The target is a DUF2007 domain-containing protein from Acidaminobacter sp.

Target sequence: MYKIPMNNPFEADLFASMLEAEGIPYTVVDHSSLVFDGLFQMTMGWGHVEVPEEFRDAAEVLRKNFDDYVKNRAESGV

Starting nanobody, numbered sequentially along its chain: QVQLVESGGGLVQAGGSLRLSCAASGFTSDVWRMEWYRQAPGKEREGVATIGGEGHGTRYADSVKGRFTISRDNAKNTVYLQMNSLKPEDTAVYYCNVFGRVGRLVYRNYWGQGTQVTVSA

Predicted starting complex, target first:
């Protein structure tokens, strides 16, 4: 599985919807189930989206488009 | 070609209301997210409200919750921002931002030119 890091659940939801629109299978994995004392969350981030390796190139193209959007939202705080 | 047309800004007294509109055209399929941002003099641009397509809900900045309402007309690819109970601190240039699919695996983010909202005490 190819892993694509996500900063928060809202970004993950939007990226997953883009994958769905392009017909790319995916799994959303968050790290909340691994973190009860907060330490792992600070070091591992929120989580990631996984895609099969055969879709790696298509997912990377989507991620580049998504990165511009994410940068704008990180500056906004919404 | 993609075009964003913003309207509805102006001068209003505190406690008043304004409705902003942003019409988007030139996308090859449904627009995925439409958003409002604002930038006050000397401050960083901040997100105000966001709305997605079917299955993607709305979100608001804490400072505008309960006062502002974002909505969209999918048939017209137009997003609205209903601004009620306006305060002087809402004074800013308001920008429309649209994120949408313009081709297979091609998603683009576009900004409007902005519309001034001024709230007098």
């Amino acid at each position: 599985m190819y892993k694509i890091p996500m900063n928060n659940p809202f970004e993950a939801d939007l990226f997953a919807s883009m994958l769905e629109a392009e017909g790319i299978p995916y799994t959303v994995v968050d790290h909340s189930s691994l973190v009860f004392d907060g330490l792992f969350q600070m070091t591992m981030g929120w989580g990631h989206v996984e895609v099969p390796e055969e879709f790696r190139d298509a997912a990377e193209v989507l991620r580049k488009n998504f990165d511009d959007y994410v940068k704008n939202r990180a500056e906004s705080g919404v | 070609q993609v075009q964003l047309v913003e309207s509805g800004g102006g001068l209003v007294q505190a406690g008043g209301s304004l409705r902003l509109s942003c019409a988007a055209s030139g996308f090859t399929s449904d627009v995925w997210r439409m958003e409002w941002y604002r930038q006050a003099p000397g401050k960083e641009r901040e997100g105000v409200a966001t709305i997605g397509g079917e299955g993607h809900g709305t979100r608001y900045a804490d400072s505008v919750k309960g006062r502002f309402t974002i909505s969209r007309d999918n048939a017209k690819n137009t997003v609205y921002l209903q601004m009620n109970s306006l305060k002087p601190e809402d004074t800013a240039v308001y920008y429309c931002n649209v994120f949408g699919r313009v081709g297979r695996l091609v998603y683009r983010n576009y900004w409007g030119q902005g519309t001034q909202v001024t709230v007098s005490a």

Every structure, gain, loss and tie described here is a computational estimate, not a measurement.

The first step is T50→E + F99→M in the binder. T50, in CDR2, has no stable target contact, while F99, in CDR3, rests against the target's L14, M18 and Y69. The variant is far inferior by the score, so the starting design remains the running best. No reliable binding pose emerges. Losing an aromatic ring from a hydrophobic patch is a plausible cause, though the added charge may also matter.

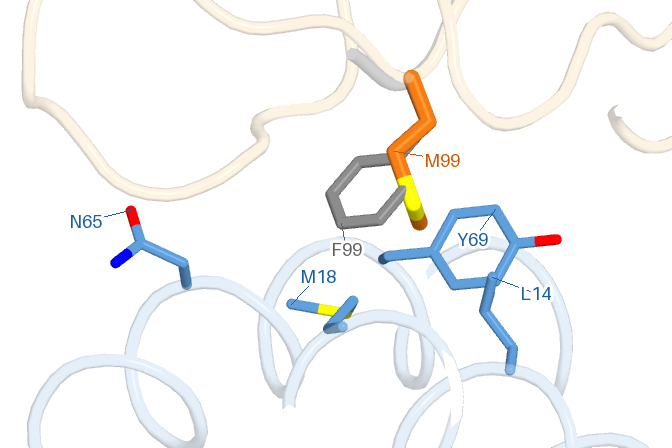
F99→M overlaid on the earlier pose near target L14, M18, N65 and Y69, with the old side chain gray, the new one orange and target residues blue. The close-ups each come from a single predicted structure, whose polar contacts are dashed; the text follows the consensus of the predictions, so the two can differ.

Next comes E46→Q + F99→S + R104→K. Framework E46 grazes target S76, F99 covers the hydrophobic patch, and CDR3's R104 holds target E22 through packing, a salt bridge and a hydrogen bond to its backbone. By the score, this combination is far inferior and is dropped. It cannot be placed with confidence. Lysine keeps the positive charge, so suspicion falls mainly on the small, polar serine.

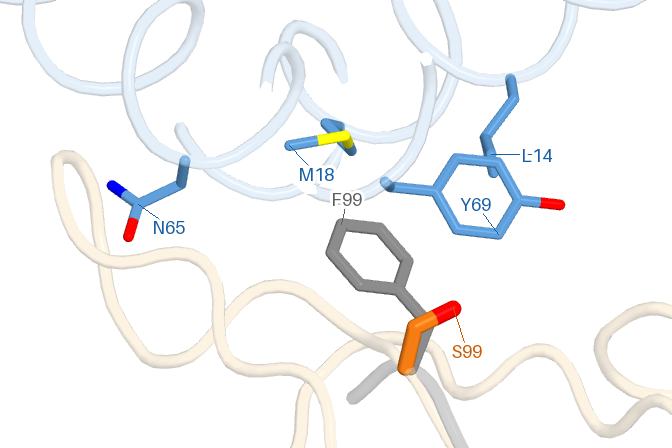
F99→S overlaid on the earlier pose, with target L14, M18, N65 and Y69.

Step three tries T50→N + Y107→W. T50 has no steady partner, whereas CDR3's Y107 lies against target M18, E22, L62 and N65 and hydrogen-bonds to E22. The result is superior by the score and becomes the running best. W107 keeps that bond, packs against target M18, A21, L62 and N65, and bonds to N65 through its backbone, a link binder L105 loses. N50 only brushes target F10. The likelier contributor is the indole, which broadens the nonpolar surface while still donating a hydrogen bond.

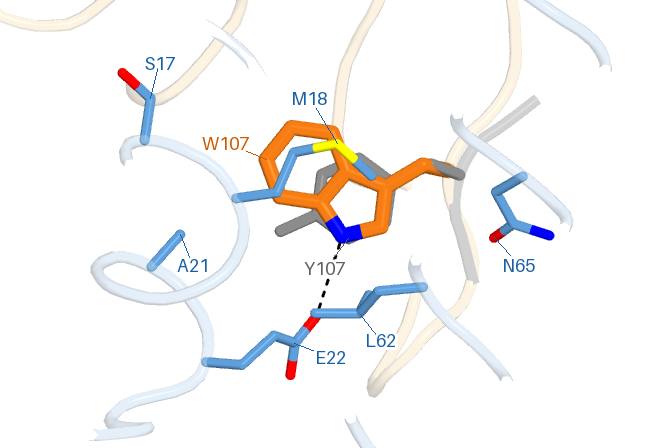
Y107→W among target S17, M18, A21, E22, L62 and N65.

Both substitutions in G103→A + W107→N lie in CDR3. G103 skims target E22, and W107 sits against the surface around target M18 and L62. This pair proves far inferior by the score and is discarded. There is no trustworthy pose, but asparagine is probably too small and polar to stand in for an aromatic ring.

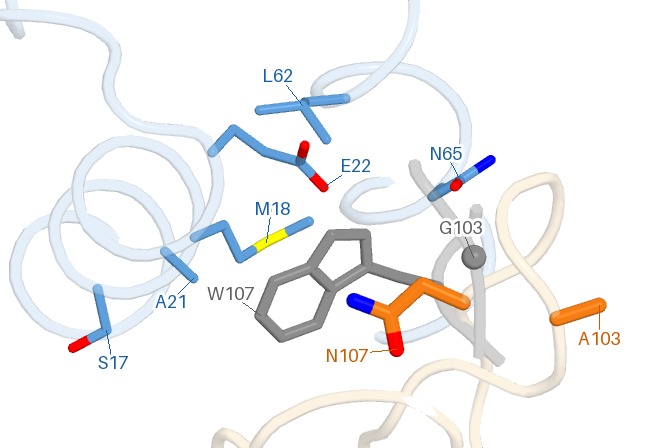
W107→N + G103→A overlaid on the earlier pose, near target M18, E22, L62 and N65.

Step five makes V31→G + F99→L. CDR1's V31 touches target S17 and A21, and F99 here meets target L14, M18, N65 and Y69. The variant is inferior by the score, leaving the running best unchanged. The pose shifts: G31 makes no lasting contact, and L99 reaches only L14 and M18. Binder R33 and Y37 gain contacts, but binder E35 loses its salt bridge to target R73. The smaller residues seem to give up more than the rearrangement recovers.

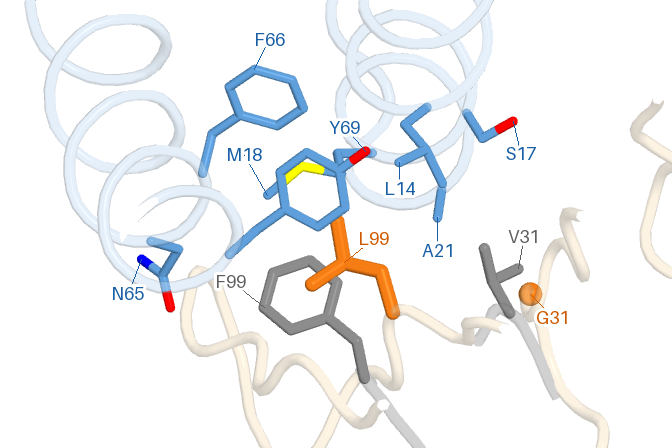
F99→L + V31→G with target L14, S17, M18, A21 and Y69.

N50→D + G103→D replaces residues that lightly touch target F10 and E22, respectively. The two designs are about level by the score, and the running best stays. D50 has no stable contact and D103 still only grazes E22, which suggests that both are peripheral enough to tolerate a charge.

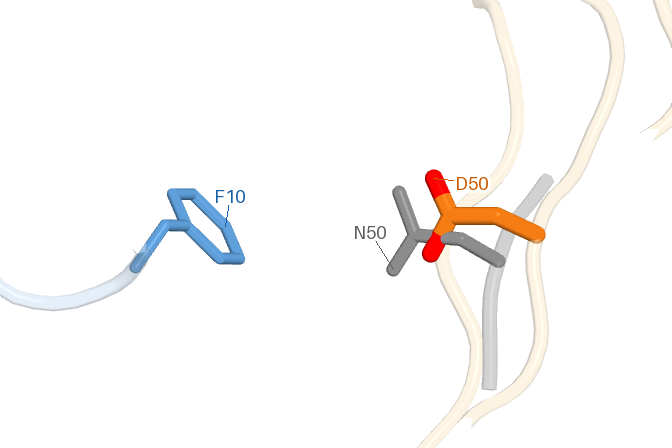
N50→D beside target F10.

Step seven combines G47→H + G103→S + N109→L. Framework G47 has no steady partner, G103 skims target E22, and CDR3's N109 hydrogen-bonds to target N72. Superior by the score, this variant carries all three substitutions forward. L109 packs against target Y69, N72 and R73, while H47 and S103 merely brush target R73 and E22, respectively. Leucine suits a tyrosine ring and the aliphatic stem of an arginine, so this packing may explain the gain, although the step does not isolate it.

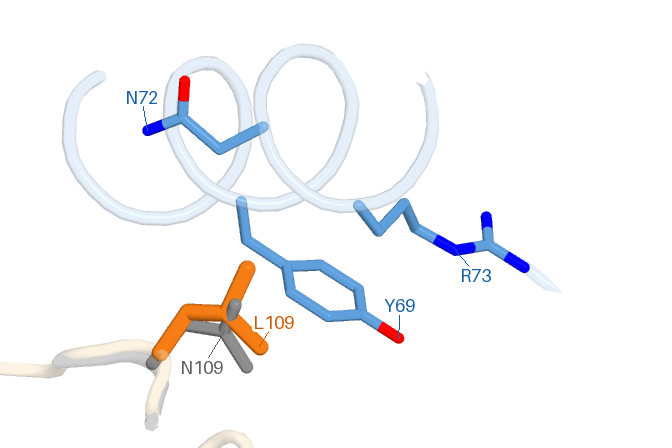
N109→L with target Y69, N72 and R73.

In S29→V + L109→V, CDR1's S29 starts in faint contact with target A21, and L109 spans target Y69, N72 and R73. The outcome is far inferior by the score, and neither substitution is kept. V29 has no stable contact, V109 no longer reaches R73, and binder V31 loses target S17. Valine may be too short at 109, though these are modest changes for so large a drop.

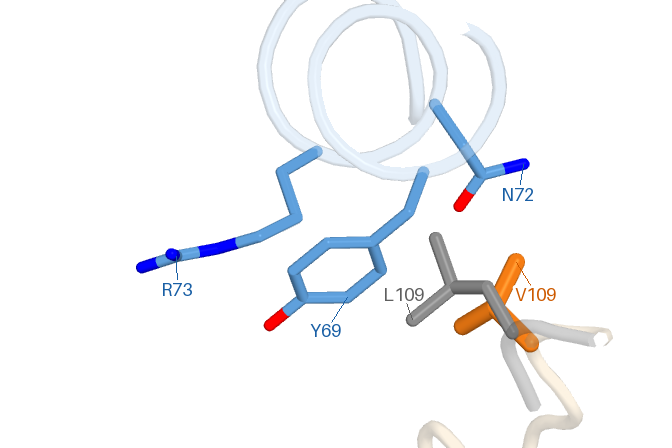
L109→V with target Y69, N72 and R73.

Step nine tests L105→Y + L109→R. CDR3's L105 nestles against target E22, A58 and L62, with its backbone bonded to E22, while L109 covers target Y69, N72 and R73. By the score the variant is inferior, so both leucines stay. Y105 adds packing with target V61 and a backbone hydrogen bond to target N65, but R109 retains only Y69. Lost packing and a positive charge near target R73 plausibly outweigh whatever the tyrosine offers.

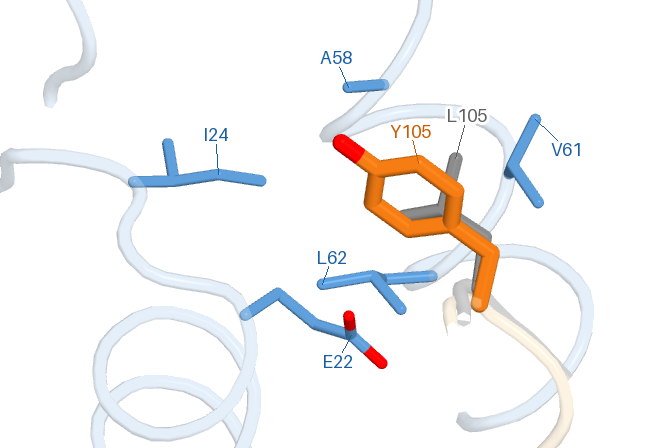
L105→Y among target E22, I24, A58, V61 and L62.

Then comes N50→T + R104→P + W107→Y. N50 now has no steady contact, R104 forms a salt bridge and a hydrogen bond with target E22, and W107 bonds to E22 while touching target M18, A21 and N65. This set is inferior by the score and is left behind. Y107 remains well engaged, T50 grazes target R73, and binder W32 takes over from V31 on target S17 and A21. P104 makes neither of arginine's bonds and may also constrain the loop, making it the leading suspect.

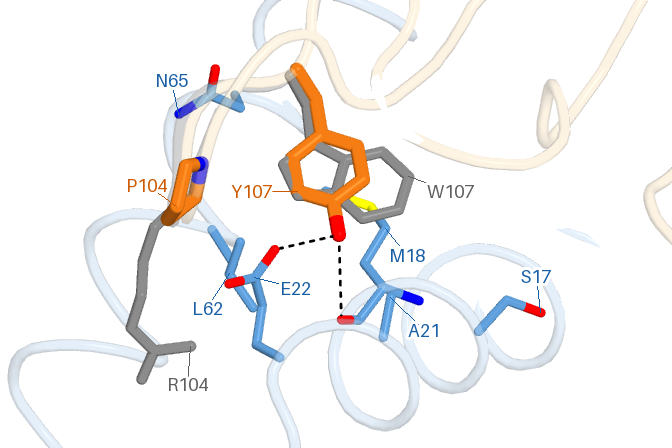
W107→Y + R104→P near target M18, E22, L62 and N65.

Step eleven, F99→S + R104→Y, replaces the ring on target L14, M18 and Y69 and the arginine paired with target E22. It is far inferior by the score, and the running best stands. No dependable pose is found, perhaps because a hydrophobic anchor and a charge pair disappear together.

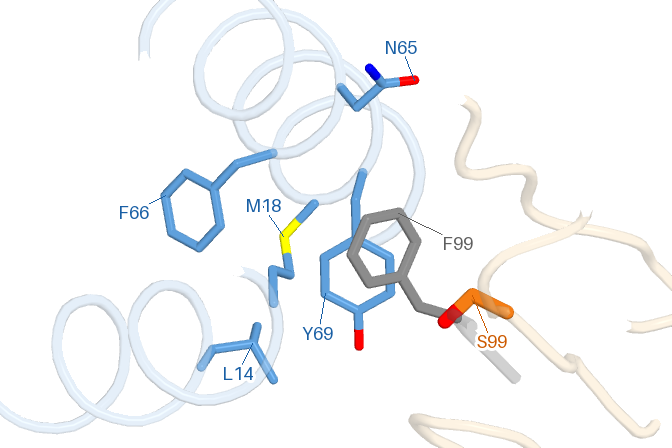
F99→S with target L14, M18, N65, F66 and Y69.

F99→W + R101→Y + V106→Y lies wholly in CDR3. F99 occupies its usual patch, R101 packs against and salt-bridges target E22, and V106 brushes target E22 and N65. The design comes out far inferior by the score and is set aside. W99 keeps the patch and adds N65, Y106 stays marginal, and Y101 touches E22 without a salt bridge. The lost charge may be responsible, or tryptophan may fit poorly despite its reach.

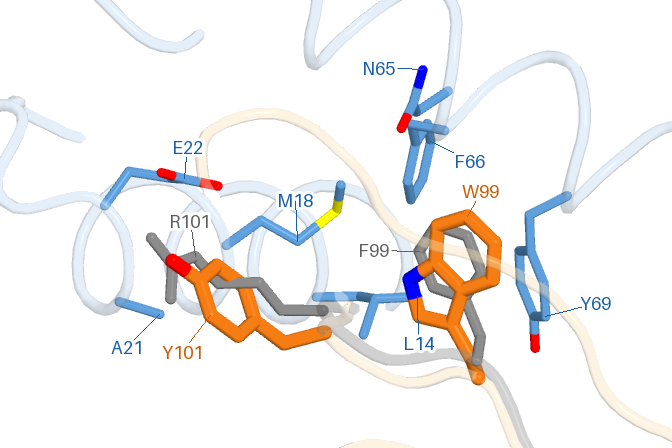
F99→W + R101→Y with target L14, M18, E22, N65 and Y69.

Step thirteen is V48→N + N50→T. Neither framework V48 nor CDR2's N50 has a lasting target contact. The pair is superior by the score and gives the new running best. N48 stays off the interface, while the restored T50 packs against target F10. Binder R33 gains a hydrogen bond to the backbone of F10, although it and binder E35 lose theirs to target Y69. Threonine's methyl group may suit the F10 ring in this setting, but T50 made no such contact at the start, and an indirect effect of N48 remains possible.

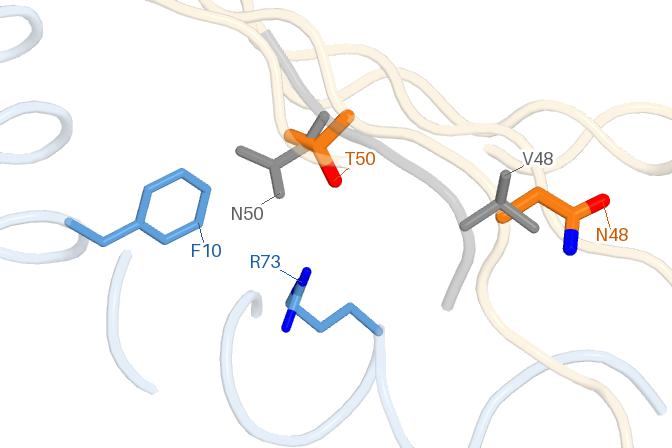
N50→T + V48→N with target F10 and R73.

F99→I + L105→I alters the residue on target L14, M18 and Y69 and the one on target E22, A58 and L62. By the score it is far inferior, and it is not retained. The variant has no reliable placement. Both positions remain hydrophobic, so shape probably matters too: isoleucine branches close to the backbone and has no flat ring.

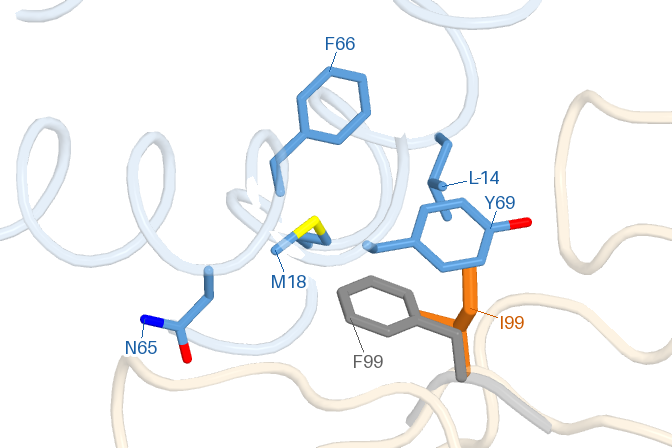
F99→I overlaid on the earlier pose, with target L14, M18, N65, F66 and Y69.

Step fifteen introduces R104→W + L105→R + W107→D. All three original residues hydrogen-bond to target E22, and L105 and W107 together cover target M18, A21, A58 and L62. The variant is far inferior by the score and is rejected. No credible pose results. Removing a salt bridge, placing an acid near E22 and putting charges on a nonpolar surface could each contribute.

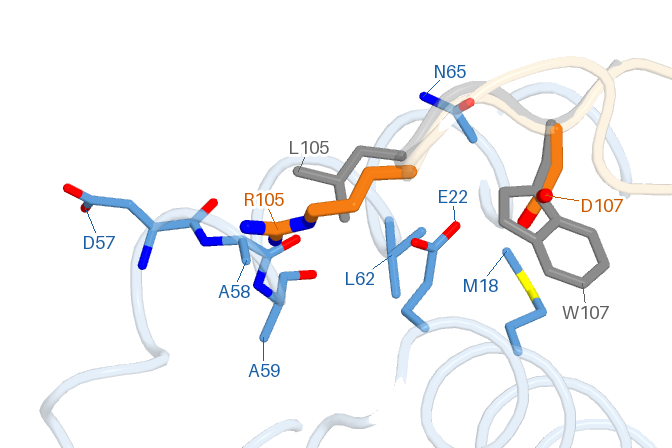
L105→R + W107→D overlaid on the earlier pose, near target M18, E22, A58, L62 and N65.

With V31→S + F99→L, the residues replaced are V31, on target S17 and A21, and F99, on target L14, M18 and Y69. The result is far inferior by the score, so the running best holds. S31 only grazes A21 and L99 misses M18. Polar contacts reshuffle, including a new salt bridge from binder R33 to target D13, but apparently cannot make up for the lost packing.

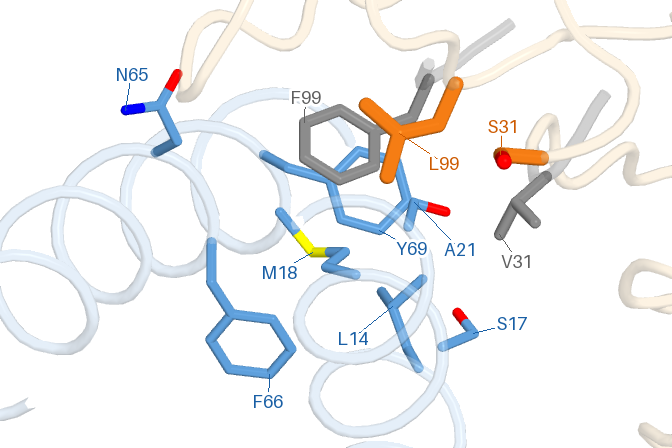
F99→L + V31→S with target L14, S17, M18, A21 and Y69.

The overall best comes from step thirteen and carries G47→H + V48→N + G103→S + Y107→W + N109→L, with position 50 back at threonine. It is far superior by the score to the starting design, and its interface is predicted with moderate confidence.

Final sequence: QVQLVESGGGLVQAGGSLRLSCAASGFTSDVWRMEWYRQAPGKEREHNATIGGEGHGTRYADSVKGRFTISRDNAKNTVYLQMNSLKPEDTAVYYCNVFGRVSRLVWRLYWGQGTQVTVSA

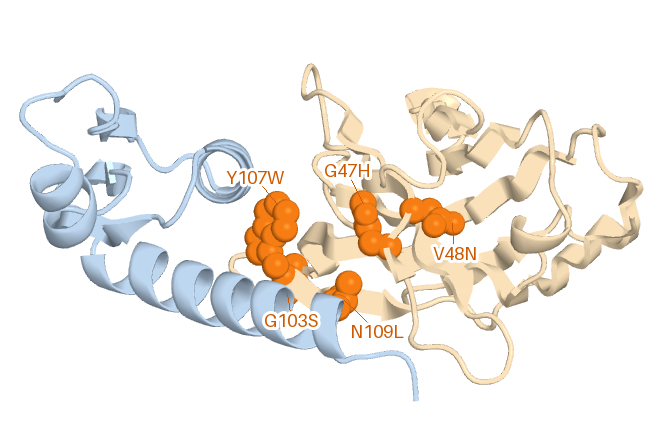
The final complex, with the target pale blue, the binder pale orange and side chains that differ from the start as orange spheres.

Against this target, the predictions favor a CDR3 that lays well-fitted hydrophobic side chains across the helices. That means phenylalanine at 99 on target L14, M18 and Y69, leucine at 105 on target A58 and L62, tryptophan at 107 by target M18 and N65, and leucine at 109 along target Y69, N72 and R73. They also favor arginines at 101 and 104 to pair with target E22. Around this core, binder V31 covers target S17 and A21, binder R33, T50 and R59 meet target F10, and binder E35 pairs with target R73.

Because substitutions always come in groups, these individual preferences are inferences. Position 103 appears tolerant, whereas every variant that replaces F99 is inferior by the score, whether the newcomer is polar, aliphatic or a larger ring. The predictions also argue against shrinking 31 or 109, placing charged or small polar residues on the hydrophobic patches, and removing the positive charges beside target E22.